Q: The target is a MOSC domain-containing protein, and the binder is a 63-residue minibinder.

Target sequence: MRVTGGGNEAIMRTTEIMVEGVYIADTPSTFITRRVGEIDIKLGGIPGDRHFGLLRKADSRQRIYPRGTMIANRRQISIVSVEECTLIAEKLGIPEVCPEWLGANVLVSGLEGFTLLPQGVRLIVPGRVGLICEGENLPCKGPGDVIEQESGIVGTGSRFVRAAKQCRGIVCSVEQEGLLYAGDKLTVVYP

Starting binder sequence: DPLNEAFIAFLRALKATFKAAGLSLEEYRRARRKAVRAVRRIQAELNGEEPAPEDLKDDDDDD

Predicted complex (target, then binder):
Amino acid sequence: MRVTGGGNEAIMRTTEIMVEGVYIADTPSTFITRRVGEIDIKLGGIPGDRHFGLLRKADSRQRIYPRGTMIANRRQISIVSVEECTLIAEKLGIPEVCPEWLGANVLVSGLEGFTLLPQGVRLIVPGRVGLICEGENLPCKGPGDVIEQESGIVGTGSRFVRAAKQCRGIVCSVEQEGLLYAGDKLTVVYP
Amino acid sequence: DPLNEAFIAFLRALKATFKAAGLSLEEYRRARRKAVRAVRRIQAELNGEEPAPEDLKDDDDDD
């Protein structure tokens, strides 16, 4: 799909991917998400999701700010791909890695190297909802522990960070509010 | 670890069997959760340890 502006603007490069599932982390005791039929995306993310908010406290991922500084929340929505979940499972030697174990809000398919999408790429359903890719969701120990617990395979937790490097998905902020459904097509718009 | 290797093989076979029987991925995942709890109870017993409370849940309590 071509996204064009008026006058002398360049033709934007786009591709399409499929939304295979949408999920919410609304259980207080865990970051594990659960599959739903739709998510209602607001400027703060998904209401009721554990990452919902216009602001968040800076942590080790935002080292230019002292820990606890209130900053804009650029980690409102977590997106993983079928292809990369499969790759992590293969690297760990287990039958599957479920997007819920990774705390994902959206599961997509149809783009190899999904995690490597540059910051600033838009993921949109034209006229309905728009997300800004804020970069790689860097692997950490938490999801590794979840994978070991949920898979029942001892030793996968300690191997997760290495296995998931550059394939653990992206985090997004919200640019246009709207509903997103399993089965939707997302247009990936490169800057 | 020989137990890990056997359990991985078991889970791959279980997944393939459910698919061949026309059962859903969610049904496989439910069965996997039950199998994981059972293996963890066995592992705790073999180590002389008390099983974690989550591993003592009734198989029907997952849903």
């Amino acid at each position: 799909m071509r996204v064009t502006g008026g006058g002398n603007e360049a033709i934007m490069r786009t591709t399409e991917i499929m939304v295979e599932g949408v999920y919410i982390a609304d259980t207080p005791s865990t970051f594990i998400t659960r599959r739903v039929g739709e998510i209602d995306i607001k400027l703060g993310g998904i209401p009721g999701d554990r990452h919902f908010g216009l602001l968040r406290k800076a942590d080790s991922r935002q080292r230019i700010y002292p820990r606890g500084t209130m900053i804009a929340n650029r980690r409102q929505i977590s997106i993983v791909s079928v292809e990369e979940c499969t790759l992590i499972a293969e690297k760990l030697g287990i039958p599957e890695v479920c997007p819920e174990w990774l705390g994902a809000n959206v599961l997509v398919s149809g783009l190899e190297g999904f995690t490597l999408l540059p910051q600033g790429v838009r993921l949109i359903v034209p006229g309905r909802v728009g997300l800004i890719c804020e970069g790689e969701n860097l692997p950490c120990k938490g999801p590794g522990d979840v994978i070991e617990q949920e898979s029942g395979i001892v030793g996968t937790g300690s191997r997760f960070v290495r296995a998931a490097k550059q394939c653990r998905g992206i985090v997004c902020s919200v640019e246009q509010e709207g509903l997103l459904y399993a089965g939707d097509k997302l247009t990936v718009v490169y800057p | 670890d020989p137990l890990n290797e056997a359990f991985i093989a078991f889970l791959r076979a279980l997944k393939a069997t459910f698919k061949a029987a026309g059962l859903s991925l969610e049904e496989y995942r439910r069965a996997r959760r039950k199998a994981v709890r059972a293996v963890r109870r066995i592992q705790a017993e073999l180590n002389g340890e008390e099983p974690a409370p989550e591993d003592l849940k009734d198989d029907d309590d997952d849903d």

Where do they meet?

A: The site combines two stretches of the target, G93 to W101 and Q149 to V154, each part loop and part helix. Two binder helices face them, and every residue numbered 63 or below here is the binder's. All structures and binding outcomes that follow are computed, not measured.

Q: What does L11Q do? That leucine, in helix 1, only grazes target P95, S151 and I153.

A: It is predicted to improve binding. Q11 rests against P95 and hydrogen bonds to the S151 backbone, probably anchoring the helix in a way leucine cannot. This variant becomes the reference, the best design so far, on which new mutations are made and judged.

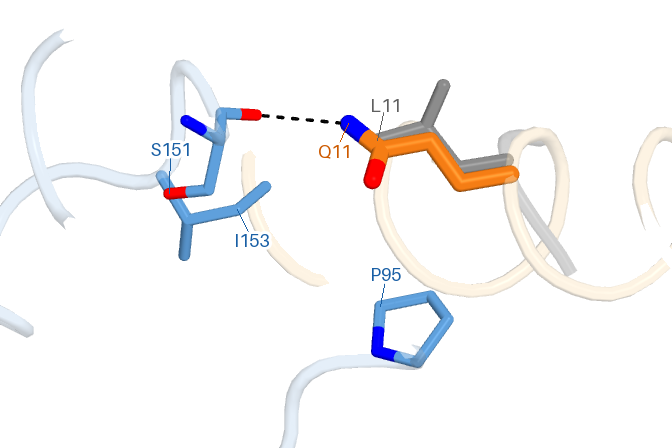
L11Q near target P95, S151 and I153, with the old side chain gray, the new one orange and target residues blue. Only one of the repeated predictions is pictured each time, with dashes for its possible hydrogen bonds; the text counts only contacts that most of the models share.

Q: In helix 2, R29 forms a salt bridge with target E96 and lies against C98, while loop residue E54 brushes target Q149. What about R29W with E54S?

A: The pair comes out far behind in the prediction, with no reliable placement on the target. Losing the salt bridge is a plausible cause, though the two mutations are not separated.

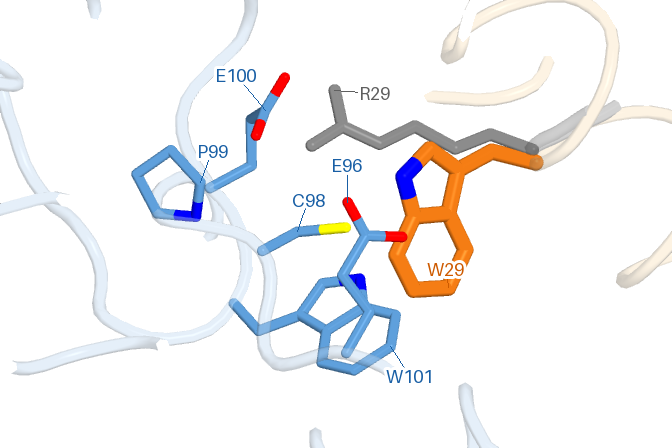
R29W overlaid on the reference pose, near target E96, C98 and W101.

Q: N4 contacts target I153 and V154 and hydrogen bonds to the V154 backbone. V36 sits against target G152. How do N4L and V36D fare together?

A: They are predicted to impair binding severely, and the pose is uncertain. Leucine has no side-chain hydrogen bond to offer, and aspartate would bring a charge close to the target backbone. Either could be responsible.

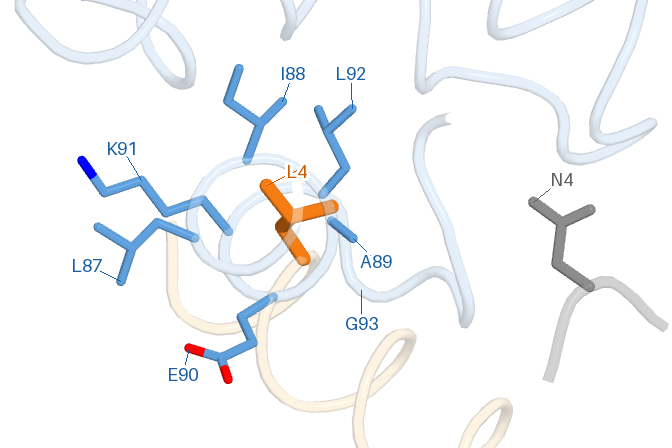
N4L overlaid on the reference pose, with target L87 through G93.

Q: And R29L alone, replacing the arginine that meets target E96 and C98?

A: The prediction puts it far behind, without a dependable pose. Leucine is hydrophobic like arginine's stem but shorter and uncharged, which suggests that reaching E96 with a positive charge matters.

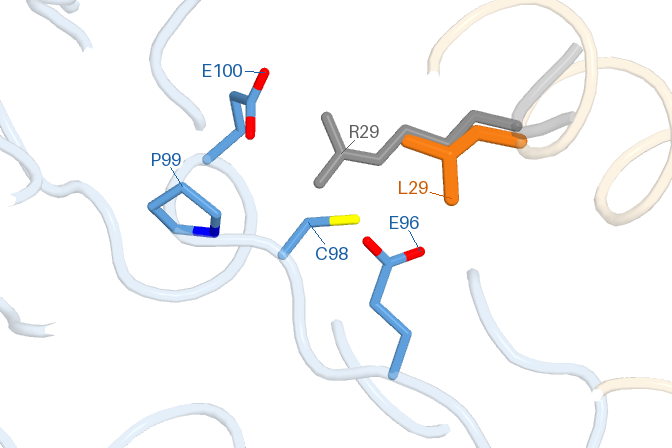
R29L overlaid on the reference pose, near target E96 and C98.

Q: L25, in helix 2, has only glancing contact with target E96. What happens with L25F?

A: Predicted binding is greatly impaired, and no clear pose emerges. The ring may crowd its surroundings, but so light an original contact does not explain the result.

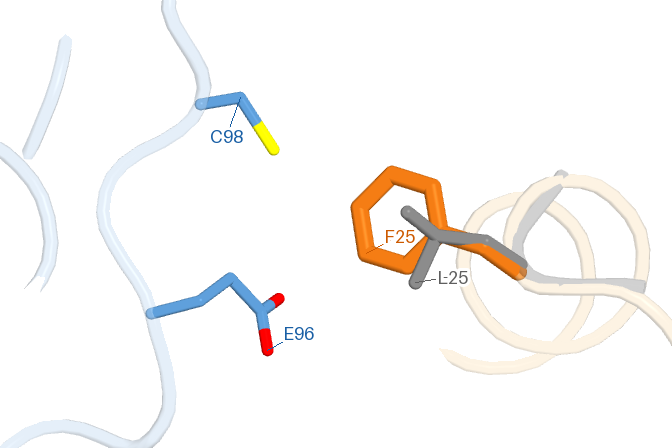
L25F beside target E96 and C98.

Q: What about K15R with V36A? K15, in helix 1, skims target P95 and E96, and V36 meets G152.

A: This variant comes out far behind in the prediction and cannot be placed with confidence. Alanine may be too small to reach G152, while the effect of the arginine is unresolved.

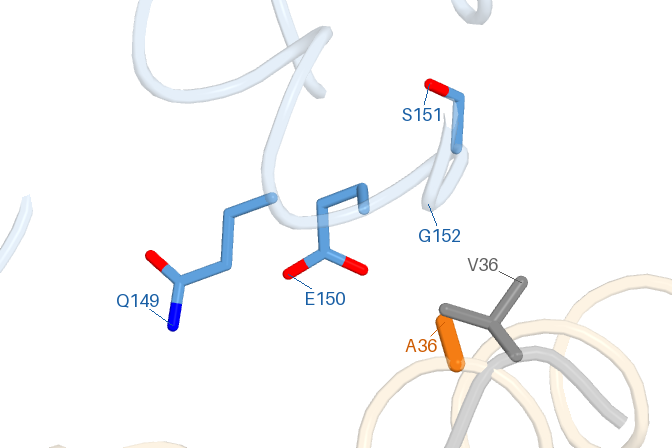
V36A beside target Q149, E150, S151 and G152.

Q: Y28, in helix 2, lightly touches target P95 and E96, and loop residue D55 just reaches Q149. What do Y28I and D55L do?

A: Together they are predicted to impair binding heavily, leaving the pose in doubt. Both remove polar groups, but the faint contacts single out neither as the cause.

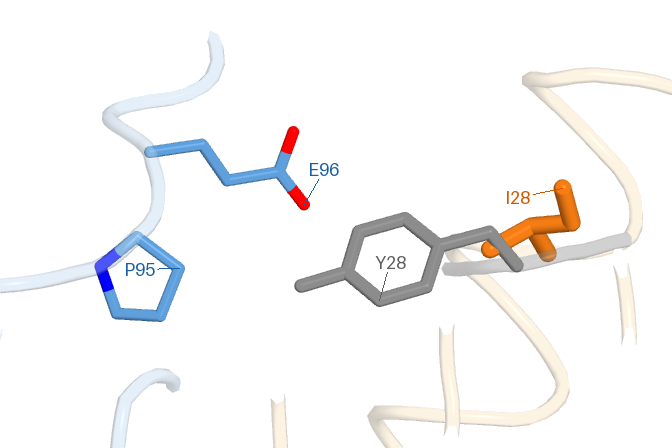
Y28I beside target P95 and E96.

Q: How does V36K fare, putting lysine where valine rests on target G152?

A: It falls far behind in the prediction, with no trustworthy pose. Glycine has no side chain, so the binder approaches bare backbone here, where a long, charged residue probably fits poorly.

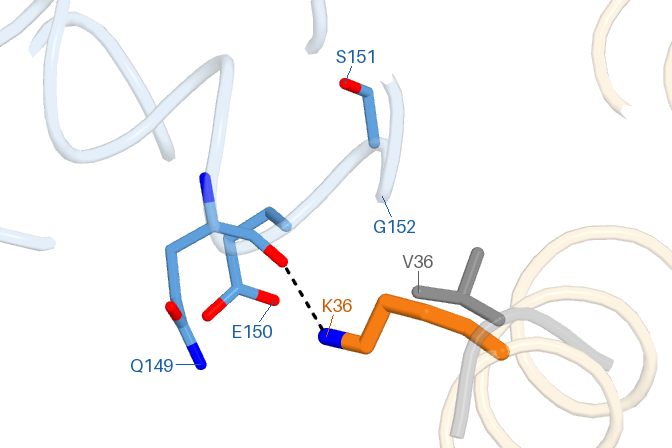
V36K beside target Q149 through G152.

Q: And V36A by itself, at that same G152 contact?

A: It too is predicted to impair binding sharply, again with an uncertain pose, so it could account for the earlier loss without K15R. Valine's compact, branched shape seems to fill a space that alanine leaves open and charged residues do not suit.

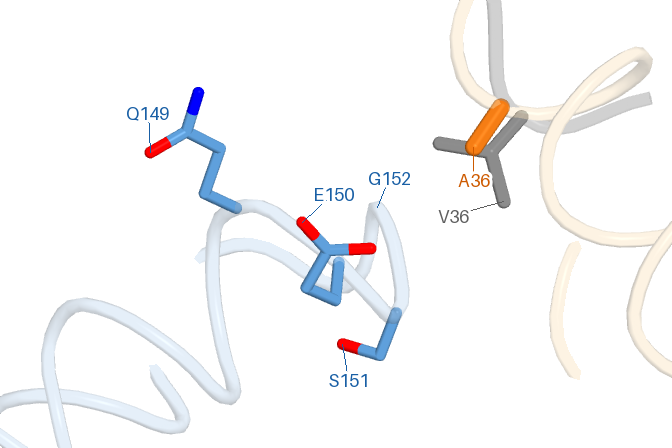
V36A alone, with target Q149 through G152.

Q: K15 lies at the edge of target P95 and E96, and E54 at the edge of Q149. What about K15D with E54T?

A: The prediction leaves them far behind, with no settled pose. Aspartate might repel E96, although a contribution from E54T cannot be excluded.

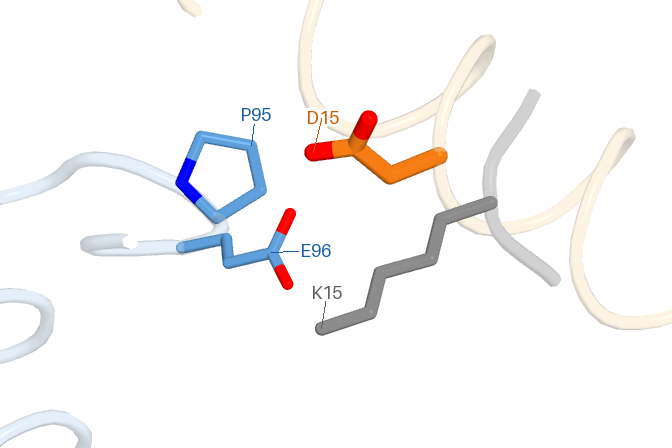
K15D overlaid on the reference pose, near target P95 and E96.

Q: R32, in helix 2, also forms a salt bridge with target E96, and it leans on W101. What does R32M do?

A: A large impairment of binding is predicted, and the new contacts are unreliable. Methionine could in principle lie against tryptophan, but it cannot pair with glutamate, so the missing charge is the likely problem.

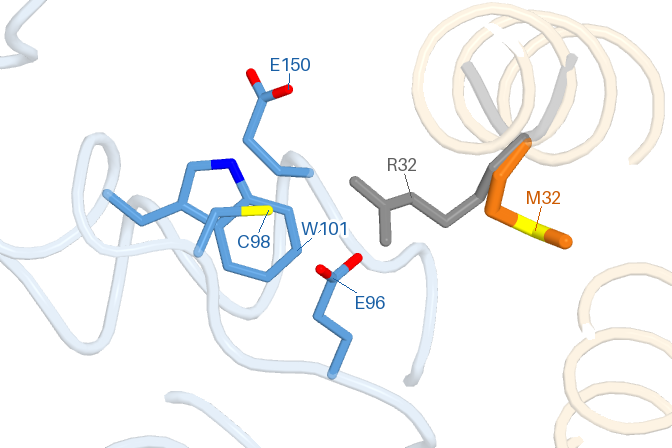
R32M overlaid on the reference pose, near target E96, C98, W101 and E150.

Q: Further along that helix, R40 lies against target Q149 and hydrogen bonds to both its backbone and side chain. What about R40L?

A: It comes out behind in the prediction. The pose shifts: L40 meets target G152, V36 loses that contact, and binder I8 gains one with P95. The new packing apparently does not repay the lost hydrogen bonds.

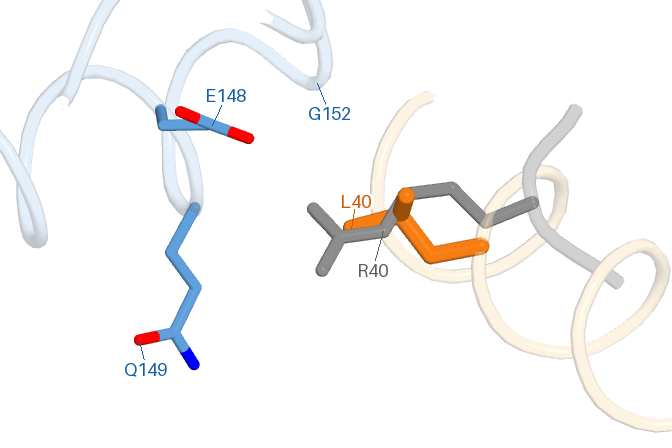
R40L beside target E148, Q149 and G152.

Q: Back in helix 1, R12 rests on target P95. How does R12W fare?

A: It is predicted to improve binding, and joins L11Q in the reference. W12 also rests on P95, so no new partner explains the gain. An aromatic face may simply suit the proline ring better than a flexible, charged chain does.

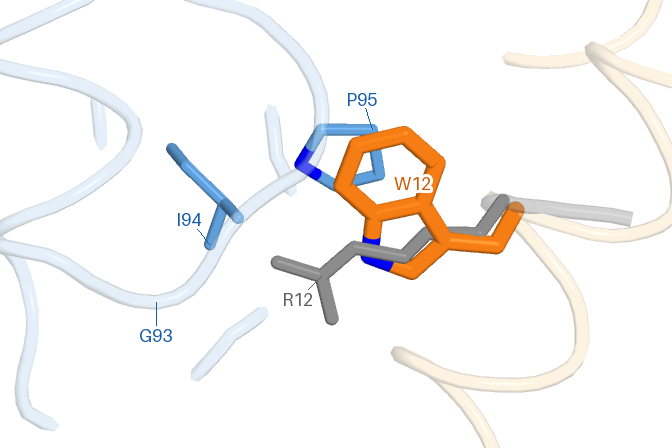
R12W beside target G93, I94 and P95.

Q: What does R32N do, at the arginine touching target E96 and W101?

A: This variant comes out behind in the prediction. N32 makes no lasting target contact, and V36 loses G152, although R29 gains packing against E96. As with methionine, the position seems to miss a long, positive side chain.

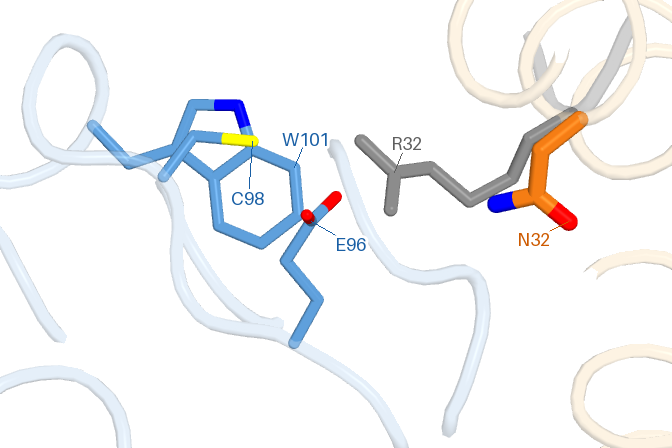
R32N beside target E96, C98 and W101.

Q: And R29H, at the arginine paired with target E96 and lying on C98?

A: It is predicted to impair binding greatly. H29 only grazes those residues. Binder K15 gains a salt bridge and Y28 a hydrogen bond to E96, but K15 loses its hydrogen bond to the P95 backbone, and R32 leaves E96 and W101 for the E150 backbone. R29 thus appears to hold a wider network in place.

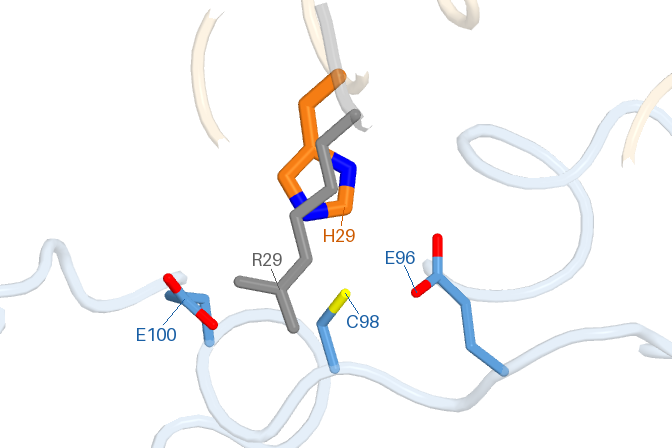
R29H beside target E96, C98 and E100.

Q: V39, in helix 2, brushes target G152, as E54 does Q149. What about V39F with E54K?

A: The prediction places the pair behind. Both new residues remain marginal contacts, but the pose shifts, and binder F7 and V36 lose their packing on G152. The larger ring may push the binder away, though neither mutation is isolated.

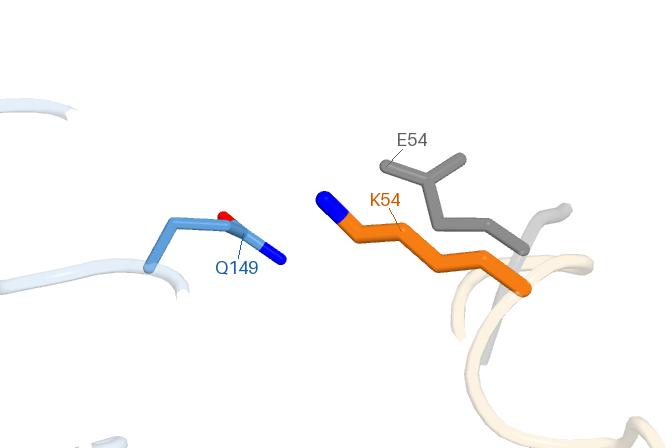
E54K beside target Q149.

Q: W12 sits on target P95, and Q43, in helix 2, skims G152 and V154. How do W12F and Q43R fare?

A: They come out ahead in the prediction, and both enter the reference. F12 lies against target G93, I94 and P95, R43 keeps only the same light contacts, and binder F7 loses its packing on I153. The broader fit of phenylalanine is a plausible reason, but the gain belongs to the pair.

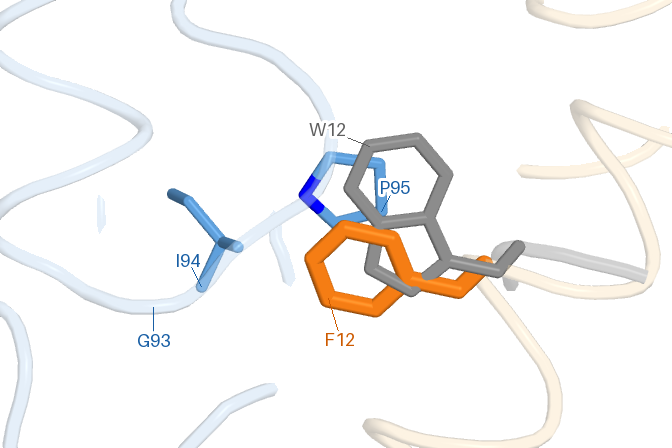
W12F beside target G93, I94 and P95.

Q: What about S24P, at a binder loop residue with no consistent target contact?

A: Predicted binding is essentially unchanged, and the reference keeps serine. P24 makes no steady contact either, so the loop probably tolerates proline's rigidity without gaining from it.

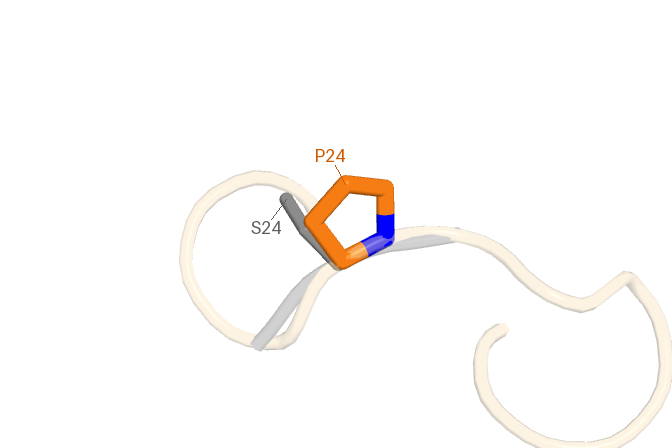
S24P, with no target residue close enough to be drawn.

Q: Which design is best overall?

A: The one carrying L11Q, R12F and Q43R relative to the start. It comes out far ahead of the starting design in the prediction, with a confidently modelled interface.

Its sequence is: DPLNEAFIAFQFALKATFKAAGLSLEEYRRARRKAVRAVRRIRAELNGEEPAPEDLKDDDDDD

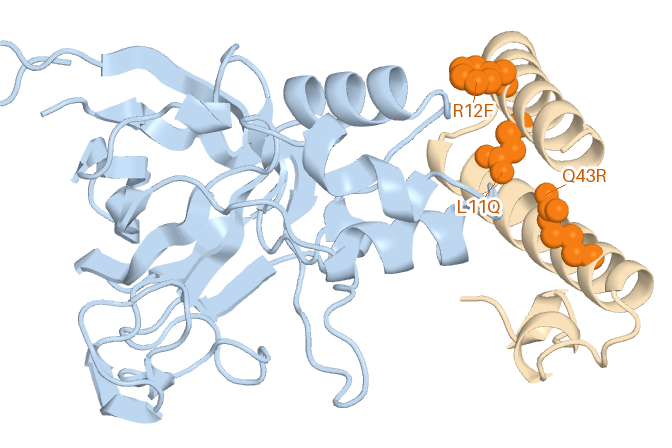
The final complex, with the target pale blue, the binder pale orange and side chains that differ from the start as orange spheres.

Q: What does this target want from a binder?

A: On helix 1, the predictions favor polar side chains that hydrogen bond to the target backbone: N4 to V154, Q11 to S151 and K15 to P95, though only Q11 is supported by a single mutation. They also favor an aromatic ring at position 12 against P95, while F7 and I8 cover G152 and I153.

On helix 2, they favor arginines at 29 and 32 sharing target E96, a compact valine at 36 against S151 and G152, and an arginine at 40 hydrogen bonding to Q149.

They disfavor neutral replacements for those arginines, a smaller or charged residue at 36, and phenylalanine at 25. A negative charge at 15, isoleucine at 28 and extra bulk at 39 also look risky, but that evidence comes only from paired mutations.